# Greasy helices, charged rims: designing a nanobody against a restriction enzyme

The target is 5-methylcytosine-specific restriction enzyme A from Bacteroidota, or possibly one domain of it. The site considered here is mostly helical and has two chemical characters. One part is greasy, built from isoleucine, leucine, alanine and proline. Around it sit lysines, an arginine, a glutamate and an asparagine, which prefer charged or polar partners. A binder has to bury oily side chains against the first part without wasting the second.

The binder is a nanobody, a single antibody domain that usually recognizes its target through three loops, CDR1, CDR2 and CDR3. Every structure and every binding outcome below is computed; nothing has been measured in the lab.

Target sequence: MPTNEKPKRNPKWNRDEIILALDLYFRIRPGQIHSSNPEVIALSILINKLPSFEDKPDQERYRNANGVSLKLSNFLAIDDSQEQKGMQSFSRLDQEIFNEFKDKKEILRNIVRKIKAALNDPEINLELQH

Starting nanobody: QVQLVESGGGLVQAGGSLRLSCAASERTSSIIAMGWFRQAPGKEREFVAAINWGGGITDYADSVKGRFTISRDNNKNTISLQMNSLKPEDTAVYYCAAFAEQGGGDGFDISVHWGQGTQVTVSS

Backbone model:
């Protein structure tokens, strides 16, 4: 049964999700940016543990490995230090966060540790939901 | 720590079927997803299918959608991959993988653990 319904759109990536993806981007080579990379799959699982208050109309594709890989490719497009071609459909927030951390990778890693610590602690995890 | 044992590989003619199984050791804990990867000679290891431990949500590579089905045993320590309509391109070593939560002082993370692999050969 063909339908003329509007495409399902999941919510835009928020800051914590982008930070987690950017940390992975700096730890892998551009050739490792693909949905079959176990690090990409592990990040998909991690991001899906973050609290979310928005509707997920396409749960099948919500931050799956393909979606994570595309976000990493957006960073590749932003990153002037790389010769490989990335996905030009990146957001303003992607650009802002990349610029914030490209020369502050130790600070980035510390923020990632805090996000991960909050997922371990039910009391902190409840605060993240606010 | 997590120990995975694959079984069910073998030789099959194109169009045939095989069923792979992967058993996690009795020492497993914190597994939140399991899945299958494969590696053909001279190629990189690629994702095939995965299943979430809690909700049973599945994910598949586009190349196998509609032909392969991943499932979890109700005993919670075994997954299976039913492979139908096999093609010569499916020839590979199939590896079981487990995605496990790592916690403690360094915060939450996901680790990946691998089985030793089982050969699947699809002859034309």
């Amino acid at each position: 049964m063909p339908t003329n319904e509007k495409p399902k759109r999941n919510p835009k990536w928020n800051r914590d999700e982008i930070i987690l993806a950017l940390d992975l981007y700096f730890r892998i080579r551009p050739g490792q940016i693909h949905s079959s990379n176990p690090e990409v799959i592990a990040l998909s699982i991690l991001i899906n543990k973050l609290p979310s208050f928005e509707d997920k109309p396409d749960q099948e594709r919500y931050r799956n490995a393909n979606g994570v890989s595309l976000k990493l490719s957006n960073f590749l497009a932003i990153d002037d230090s790389q010769e490989q071609k990335g996905m030009q459909s990146f957001s303003r927030l992607d650009q802002e966060i990349f610029n914030e951390f490209k020369d502050k990778k130790e600070i980035l890693r510390n923020i990632v540790r805090k996000i991960k610590a909050a997922l371990n602690d039910p009391e902190i995890n409840l605060e993240l939901q606010h | 720590q997590v120990q995975l044992v694959e079984s069910g590989g073998g030789l099959v003619q194109a169009g045939g079927s095989l069923r792979l199984s992967c058993a996690a050791s009795e020492r497993t804990s914190s597994i939140i997803a399991m899945g299958w990867f494969r590696q053909a000679p001279g190629k990189e290891r690629e994702f095939v299918a995965a299943i979430n431990w809690g909700g049973g949500i599945t994910d598949y590579a586009d190349s196998v959608k509609g032909r392969f089905t991943i499932s979890r045993d109700n005993n919670k320590n075994t997954i299976s991959l039913q492979m139908n309509s096999l093609k010569p391109e499916d020839t590979a070593v199939y590896y079981c993988a487990a995605f496990a939560e790592q916690g403690g002082g360094d915060g939450f993370d996901i680790s990946v653990h691998w089985g030793q692999g089982t050969q699947v050969t699809v002859s034309s």

Numbering simply counts along each chain as shown, not by an antibody scheme. On the target, the greasy residues include Pro38, Ile41, Ala42, Ile45 and Leu46, while Lys49, Arg113, Lys116 and Asn120 supply charge and polarity. The starting nanobody has no pose that the modelling trusts, so its contacts can't be described. It is the first running best, and each mutant is compared with the running best of the moment.

## I110P

First up is I110P, in CDR3. Predicted call: reduces binding. The running best stays as it is. Isoleucine is a flexible, oily side chain and proline a rigid ring, but neither version has a reliable pose, so the contacts can't say why the mutant loses.

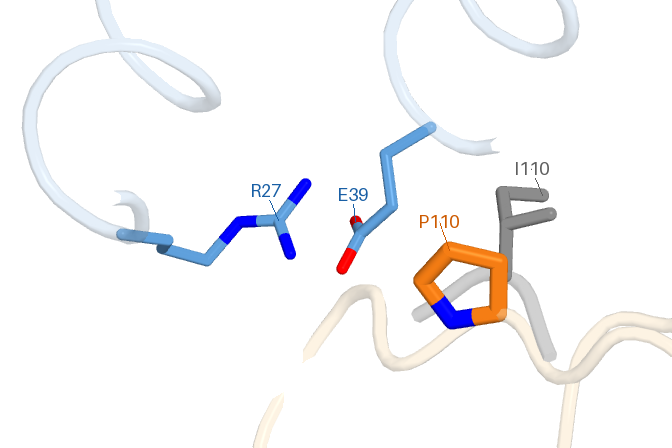
Close-up of I110P near the target's Arg27 and Glu39, with the old side chain in gray, the new one in orange and the target's residues in blue; the old binder is laid onto the new pose. Dashes in these pictures mark polar contacts in a single prediction; the discussion ignores those that don't recur across predictions.

## G104A

If G104A goes ahead, the running best is expected to be matched as a binder of the target. This CDR3 mutation adds a single methyl group, and it isn't carried forward. With no trustworthy pose before or after, there is no contact to interpret.

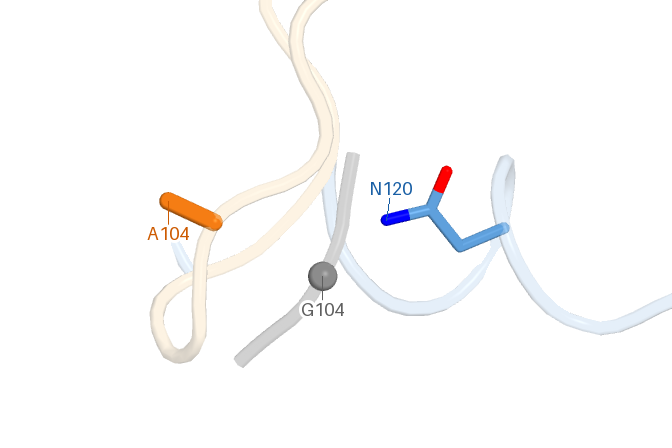
Close-up of G104A, with the target's Asn120 drawn.

## F99L, G103Y and I110V

The binder with F99L, G103Y and I110V, all in CDR3, is predicted to underperform the running best, which stays. Two mutations trim oily side chains and the third adds an aromatic one where there was none. They arrive together and neither version has a dependable pose, so the loss can't be pinned on any one of them.

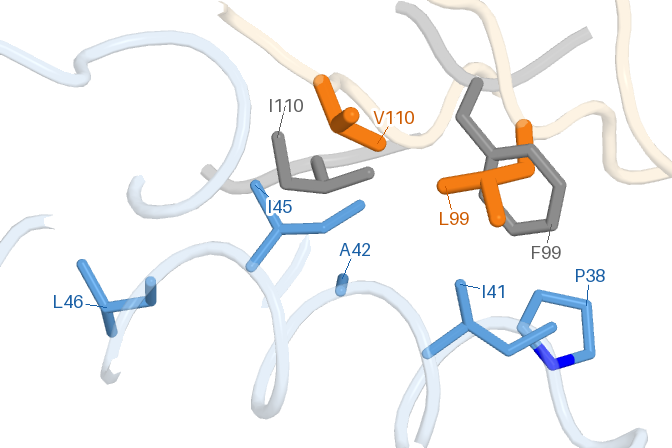
Close-up of F99L and I110V, with the target's Pro38, Ile41, Ala42, Ile45 and Leu46 drawn.

## F108L

With F108L in place, the binder appears, by prediction, to outbind the running best, and it becomes the new one. Now there is a pose to read. Leu108, in CDR3, rests against the target's Leu46, Lys49 and Leu119, and its backbone hydrogen-bonds with the backbone of Lys116. Leucine keeps the oily character of phenylalanine in a smaller side chain, which may suit this spot better. The old pose is too uncertain for a direct comparison.

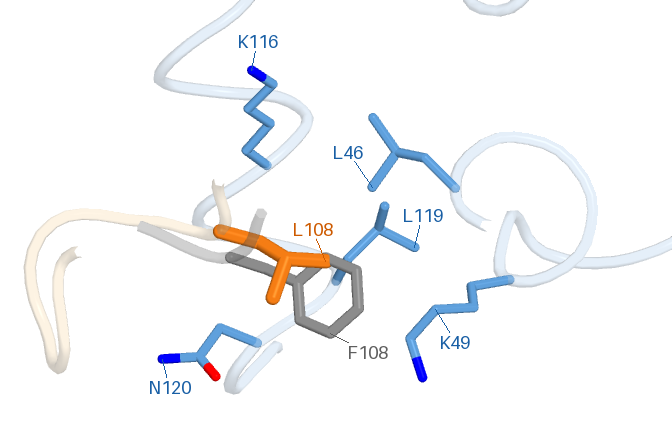
Close-up of F108L, with the target's Leu46, Lys49, Lys116, Leu119 and Asn120 drawn.

## F99M

If the binder undergoes F99M, its complex with the target is predicted to form far less readily. The running best stays. There, Phe99 of CDR3 lies against Ile41, Ala42 and Ile45, the heart of the greasy patch. With methionine, the model no longer settles on a credible pose. Methionine is oily too, so the likely loss is the broad, flat aromatic ring.

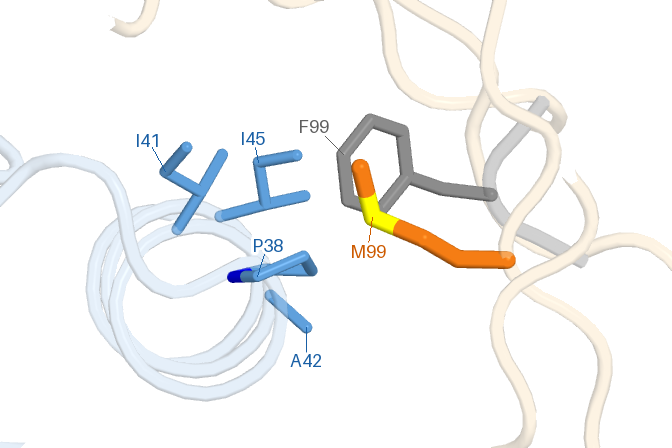
Close-up of F99M, with the target's Pro38, Ile41, Ala42 and Ile45 drawn.

## I110S

Next comes I110S, back in CDR3. Predicted call: strongly reduces binding. The mutation is dropped. In the running best, Ile110 is nestled against the target's Ala42, an oily side chain on an oily surface. Serine is small and polar, so it probably has little to offer there, and the mutant has no reliable pose.

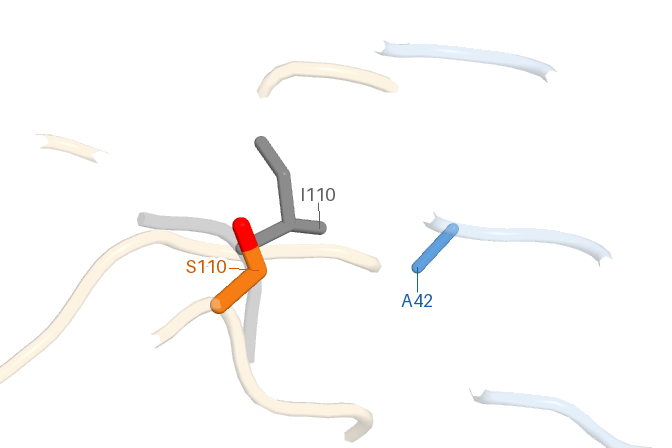
Close-up of I110S, with the target's Ala42 drawn and the mutant laid onto the earlier design's pose.

## D59Y

If D59Y goes ahead, the running best is expected to be by far the better binder of the target, so it stays. Asp59 sits in CDR2 and makes only glancing contact with the target's Asn64 and Ala65. Tyrosine is much larger and carries no charge, and the mutant loses its credible pose. So light a contact doesn't explain so large a predicted loss.

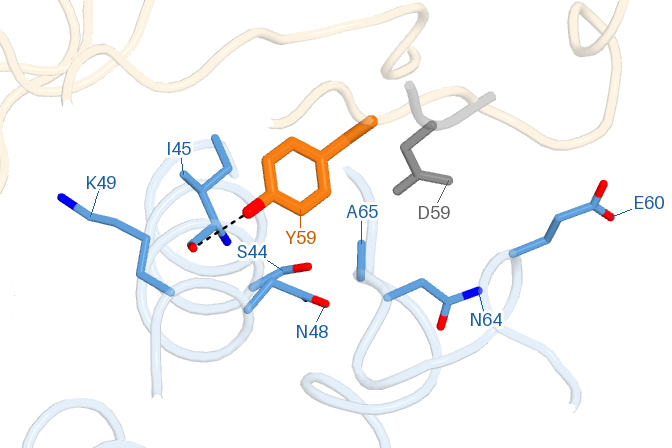
Close-up of D59Y, with the target's Ser44, Ile45, Asn48, Lys49, Glu60, Asn64 and Ala65 drawn.

## I32E

The binder with I32E is predicted to outbind the running best by a wide margin, and it takes over. Ile32, in CDR1, leans on the target's Ile45. Glu32 keeps that contact and adds a salt bridge with Lys49, so a negative charge now meets a positive one, the likeliest reason for the gain.

Other contacts shift as well. Phe99 reaches Pro38 and Asp109 reaches Lys116, while Phe37 lets go of Ile41 and Leu108 of Leu46.

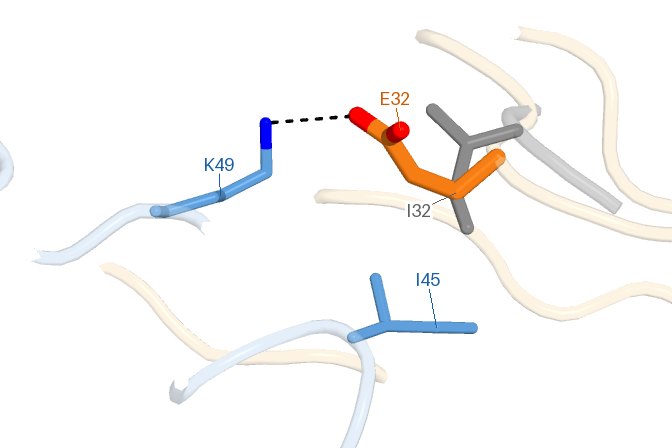
Close-up of I32E, with the target's Ile45 and Lys49 drawn and the old binder laid onto the new pose.

## F99K, D106N and L108G

With F99K, D106N and L108G in place, the binder appears, by prediction, to fall far short of the running best, which stays. All three are in CDR3. Phe99 covers Pro38, Ile41, Ala42 and Ile45; Asp106 only grazes Arg113 and Lys116; Leu108 presses on Lys49 and Leu119 and keeps its backbone hydrogen bond with Lys116. The mutant has no dependable pose. Swapping an aromatic ring for a charged lysine on a greasy patch probably hurts, but the three mutations can't be separated.

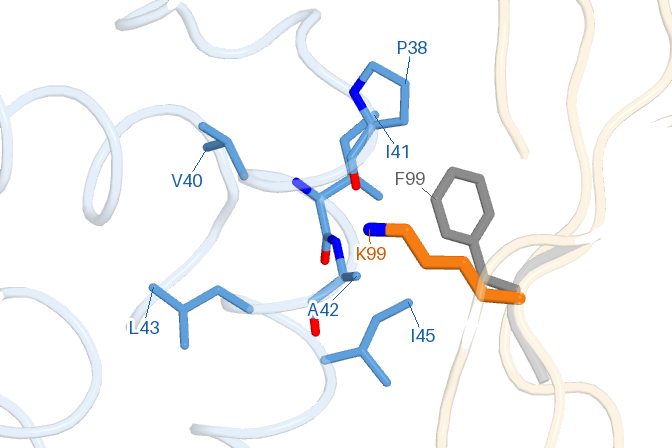
Close-up of F99K, with the target's Pro38, Val40, Ile41, Ala42, Leu43 and Ile45 drawn and the mutant laid onto the earlier design's pose.

## I110P, on the current background

If the binder undergoes I110P, tried before on the starting design, its complex with the target is predicted to form far less readily. The mutation is left out. This time the old contacts are visible: Ile110 is tucked against Ala42, Ile45 and Leu46. Proline is nonpolar too, but its rigid ring probably can't replace isoleucine's flexible side chain, and the credible pose disappears.

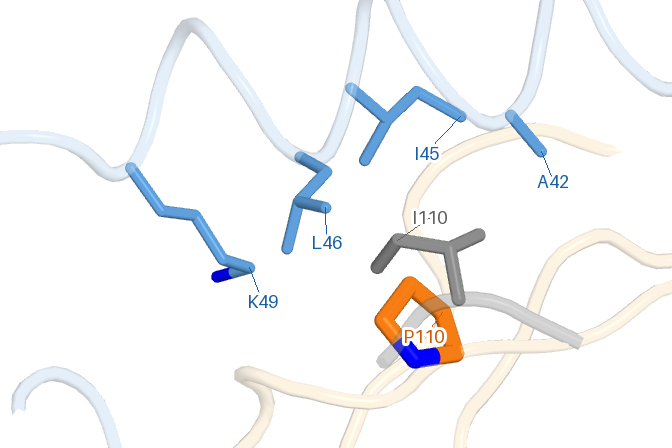
Close-up of I110P, with the target's Ala42, Ile45, Leu46 and Lys49 drawn and the mutant laid onto the earlier design's pose.

## I57N, F99N and L108Q

The next mutant combines I57N in CDR2 with F99N and L108Q in CDR3. Predicted call: strongly reduces binding. The running best stays. Ile57 only brushes the target's Glu60, whereas Phe99 and Leu108 make the broad contacts already described. All three oily side chains become polar at once and no reliable pose remains. Lost greasy contact is the probable theme, though no single mutation can be blamed.

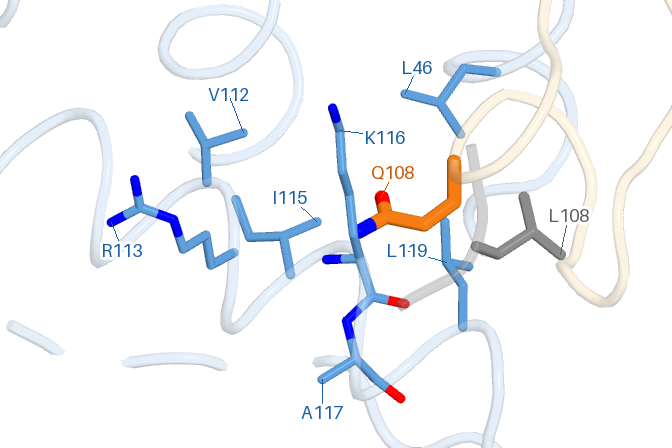
Close-up of L108Q, with the target's Leu46, Val112, Arg113, Ile115, Lys116, Ala117 and Leu119 drawn and the mutant laid onto the earlier design's pose.

## F99W, G103Y and G107V

If F99W, G103Y and G107V go ahead together in CDR3, the running best is expected to be outperformed as a binder of the target. The mutant replaces it.

Trp99 keeps all of Phe99's contacts, with Pro38, Ile41, Ala42 and Ile45, and its side chain adds a hydrogen bond to the backbone of Pro38. Tyr103 lies against Asn120, which Gly103 only grazes. Val107 firms up light contacts with Lys116 and Ala117. The backbone of Asp106 also gains a hydrogen bond to Asn120. More side chain at the interface is a plausible reason for the gain, but the credit belongs to the set.

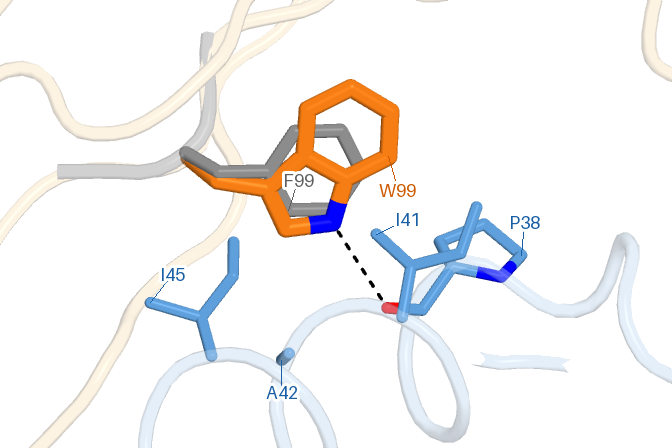
Close-up of F99W, with the target's Pro38, Ile41, Ala42 and Ile45 drawn.

## D106G

The binder with D106G is predicted to match the running best, which is kept. This CDR3 mutation removes a charged side chain. The backbone hydrogen bond from position 106 to Asn120 goes too, leaving Gly106 in light contact with Ala117 and Asn120. Neither the charge nor that bond seems to contribute much in the model.

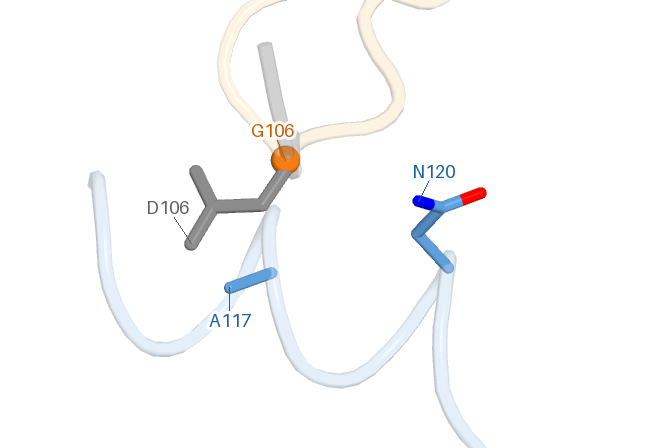
Close-up of D106G, with the target's Ala117 and Asn120 drawn.

## E32Q

With E32Q in place, the binder appears, by prediction, to match the running best, so the mutation isn't adopted. Gln32, in CDR1, still rests on Ile45 and Lys49, and it trades the salt bridge with Lys49 for a hydrogen bond. A polar partner for the lysine may be enough here, with or without full charge.

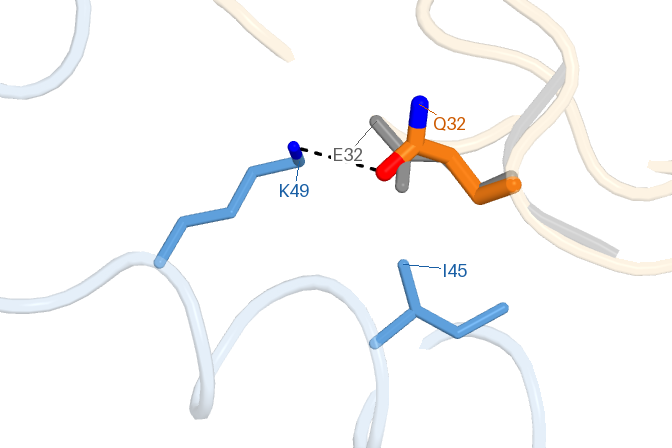
Close-up of E32Q, with the target's Ile45 and Lys49 drawn.

## G105M

If the binder undergoes G105M, its complex with the target is predicted to form as readily as before. The running best stays. Gly105, in CDR3, just grazes Asn120, and Met105 has no lasting contact with the target. Little is at stake at this position either way, which fits the level result.

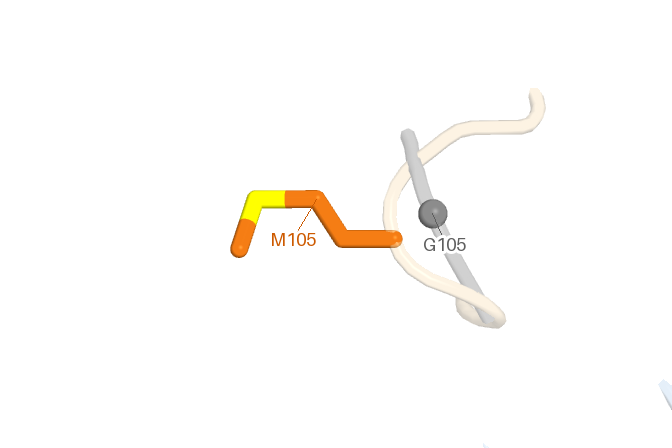
Close-up of G105M, where no target residue is close enough to be drawn.

## Y103N, L108I and D109R

Now a CDR3 trio: Y103N, L108I and D109R. Predicted call: reduces binding. The running best stays. Asn103 loses Tyr103's contact with Asn120, and Arg109 loses Asp109's salt bridge with Lys116. Ile108 holds its ground, keeping the backbone hydrogen bond with Lys116 and touching Leu46, Lys49, Lys116 and Leu119. Elsewhere, Glu101 comes away from Lys49, and a backbone hydrogen bond to Asn120 passes from Asp106 to Gly105. Placing a positive arginine near a positive lysine is a likely part of the problem, but the trio can't be untangled.

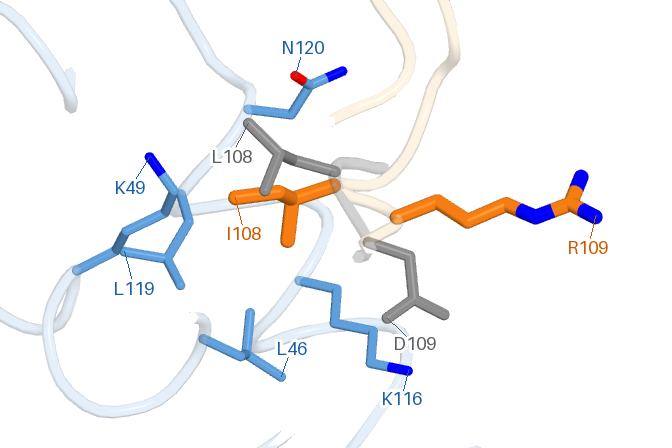
Close-up of L108I and D109R, with the target's Lys49, Leu46, Lys116, Leu119 and Asn120 drawn.

## G105N

If G105N goes ahead, the running best is expected to be matched as a binder of the target, and it stays. Asn105 exchanges a faint touch on Asn120 for an equally faint one on Arg113, and the backbone hydrogen bond from Asp106 to Asn120 is lost. As with methionine here, the prediction barely registers the change.

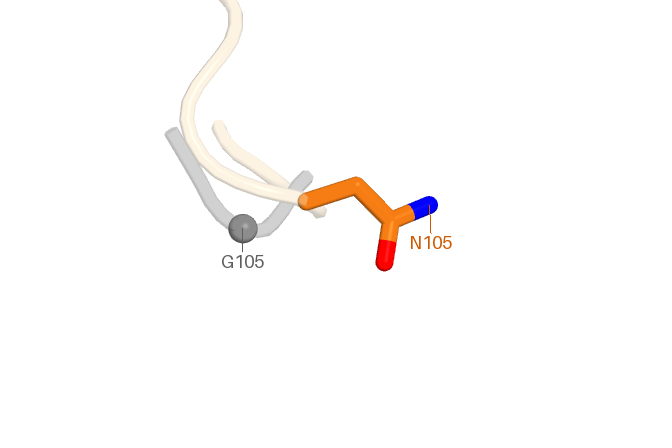
Close-up of G105N, where no target residue is close enough to be drawn.

## The overall best

The best design carries I32E, F99W, G103Y, G107V and F108L. It is predicted to bind far better than the starting nanobody, and its modelled interface is a confident one.

Final nanobody: QVQLVESGGGLVQAGGSLRLSCAASERTSSIEAMGWFRQAPGKEREFVAAINWGGGITDYADSVKGRFTISRDNNKNTISLQMNSLKPEDTAVYYCAAWAEQYGGDVLDISVHWGQGTQVTVSS

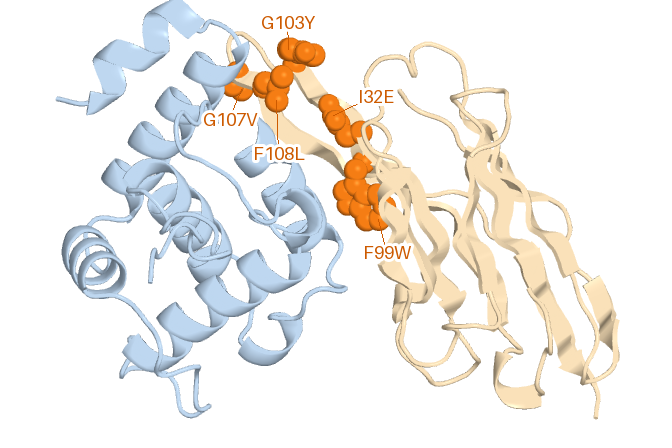
The whole final complex, with the target in pale blue, the binder in pale orange and the side chains that differ from the start as orange spheres.

## What this target wants from a binder

The predictions favor a large aromatic side chain at position 99, over Pro38, Ile41, Ala42 and Ile45. Phenylalanine serves and tryptophan appears in the best design, though it arrived with two other mutations. Methionine alone is heavily penalized, and leucine, lysine and asparagine appear only in losing combinations.

Position 110 favors isoleucine against Ala42, Ile45 and Leu46. Serine and proline each fare worse alone; valine was tried only in a losing group. Position 108 favors leucine over phenylalanine, alongside a backbone hydrogen bond with Lys116. Isoleucine keeps that bond, but its own effect is unknown.

For the lysines, the predictions favor acidic or polar partners. Glutamate or glutamine at 32 suits Lys49, which Glu101 also engages, and Asp109 pairs with Lys116. Arginine at 109 looks unwise, with the caution that it was tested in company.

Tyr103 and Val107 add contact with Asn120, Lys116 and Ala117, but their separate worth is untested. Positions 105 and 106 look tolerant, so they are poor places to seek large gains. Asp59 is best left alone: its replacement by tyrosine is strongly disfavored, for reasons the contacts don't reveal.

The overall advice is to keep the center oily and aromatic, put acidic or polar groups beside the lysines, and avoid polar or rigid replacements where the greasy patch is buried.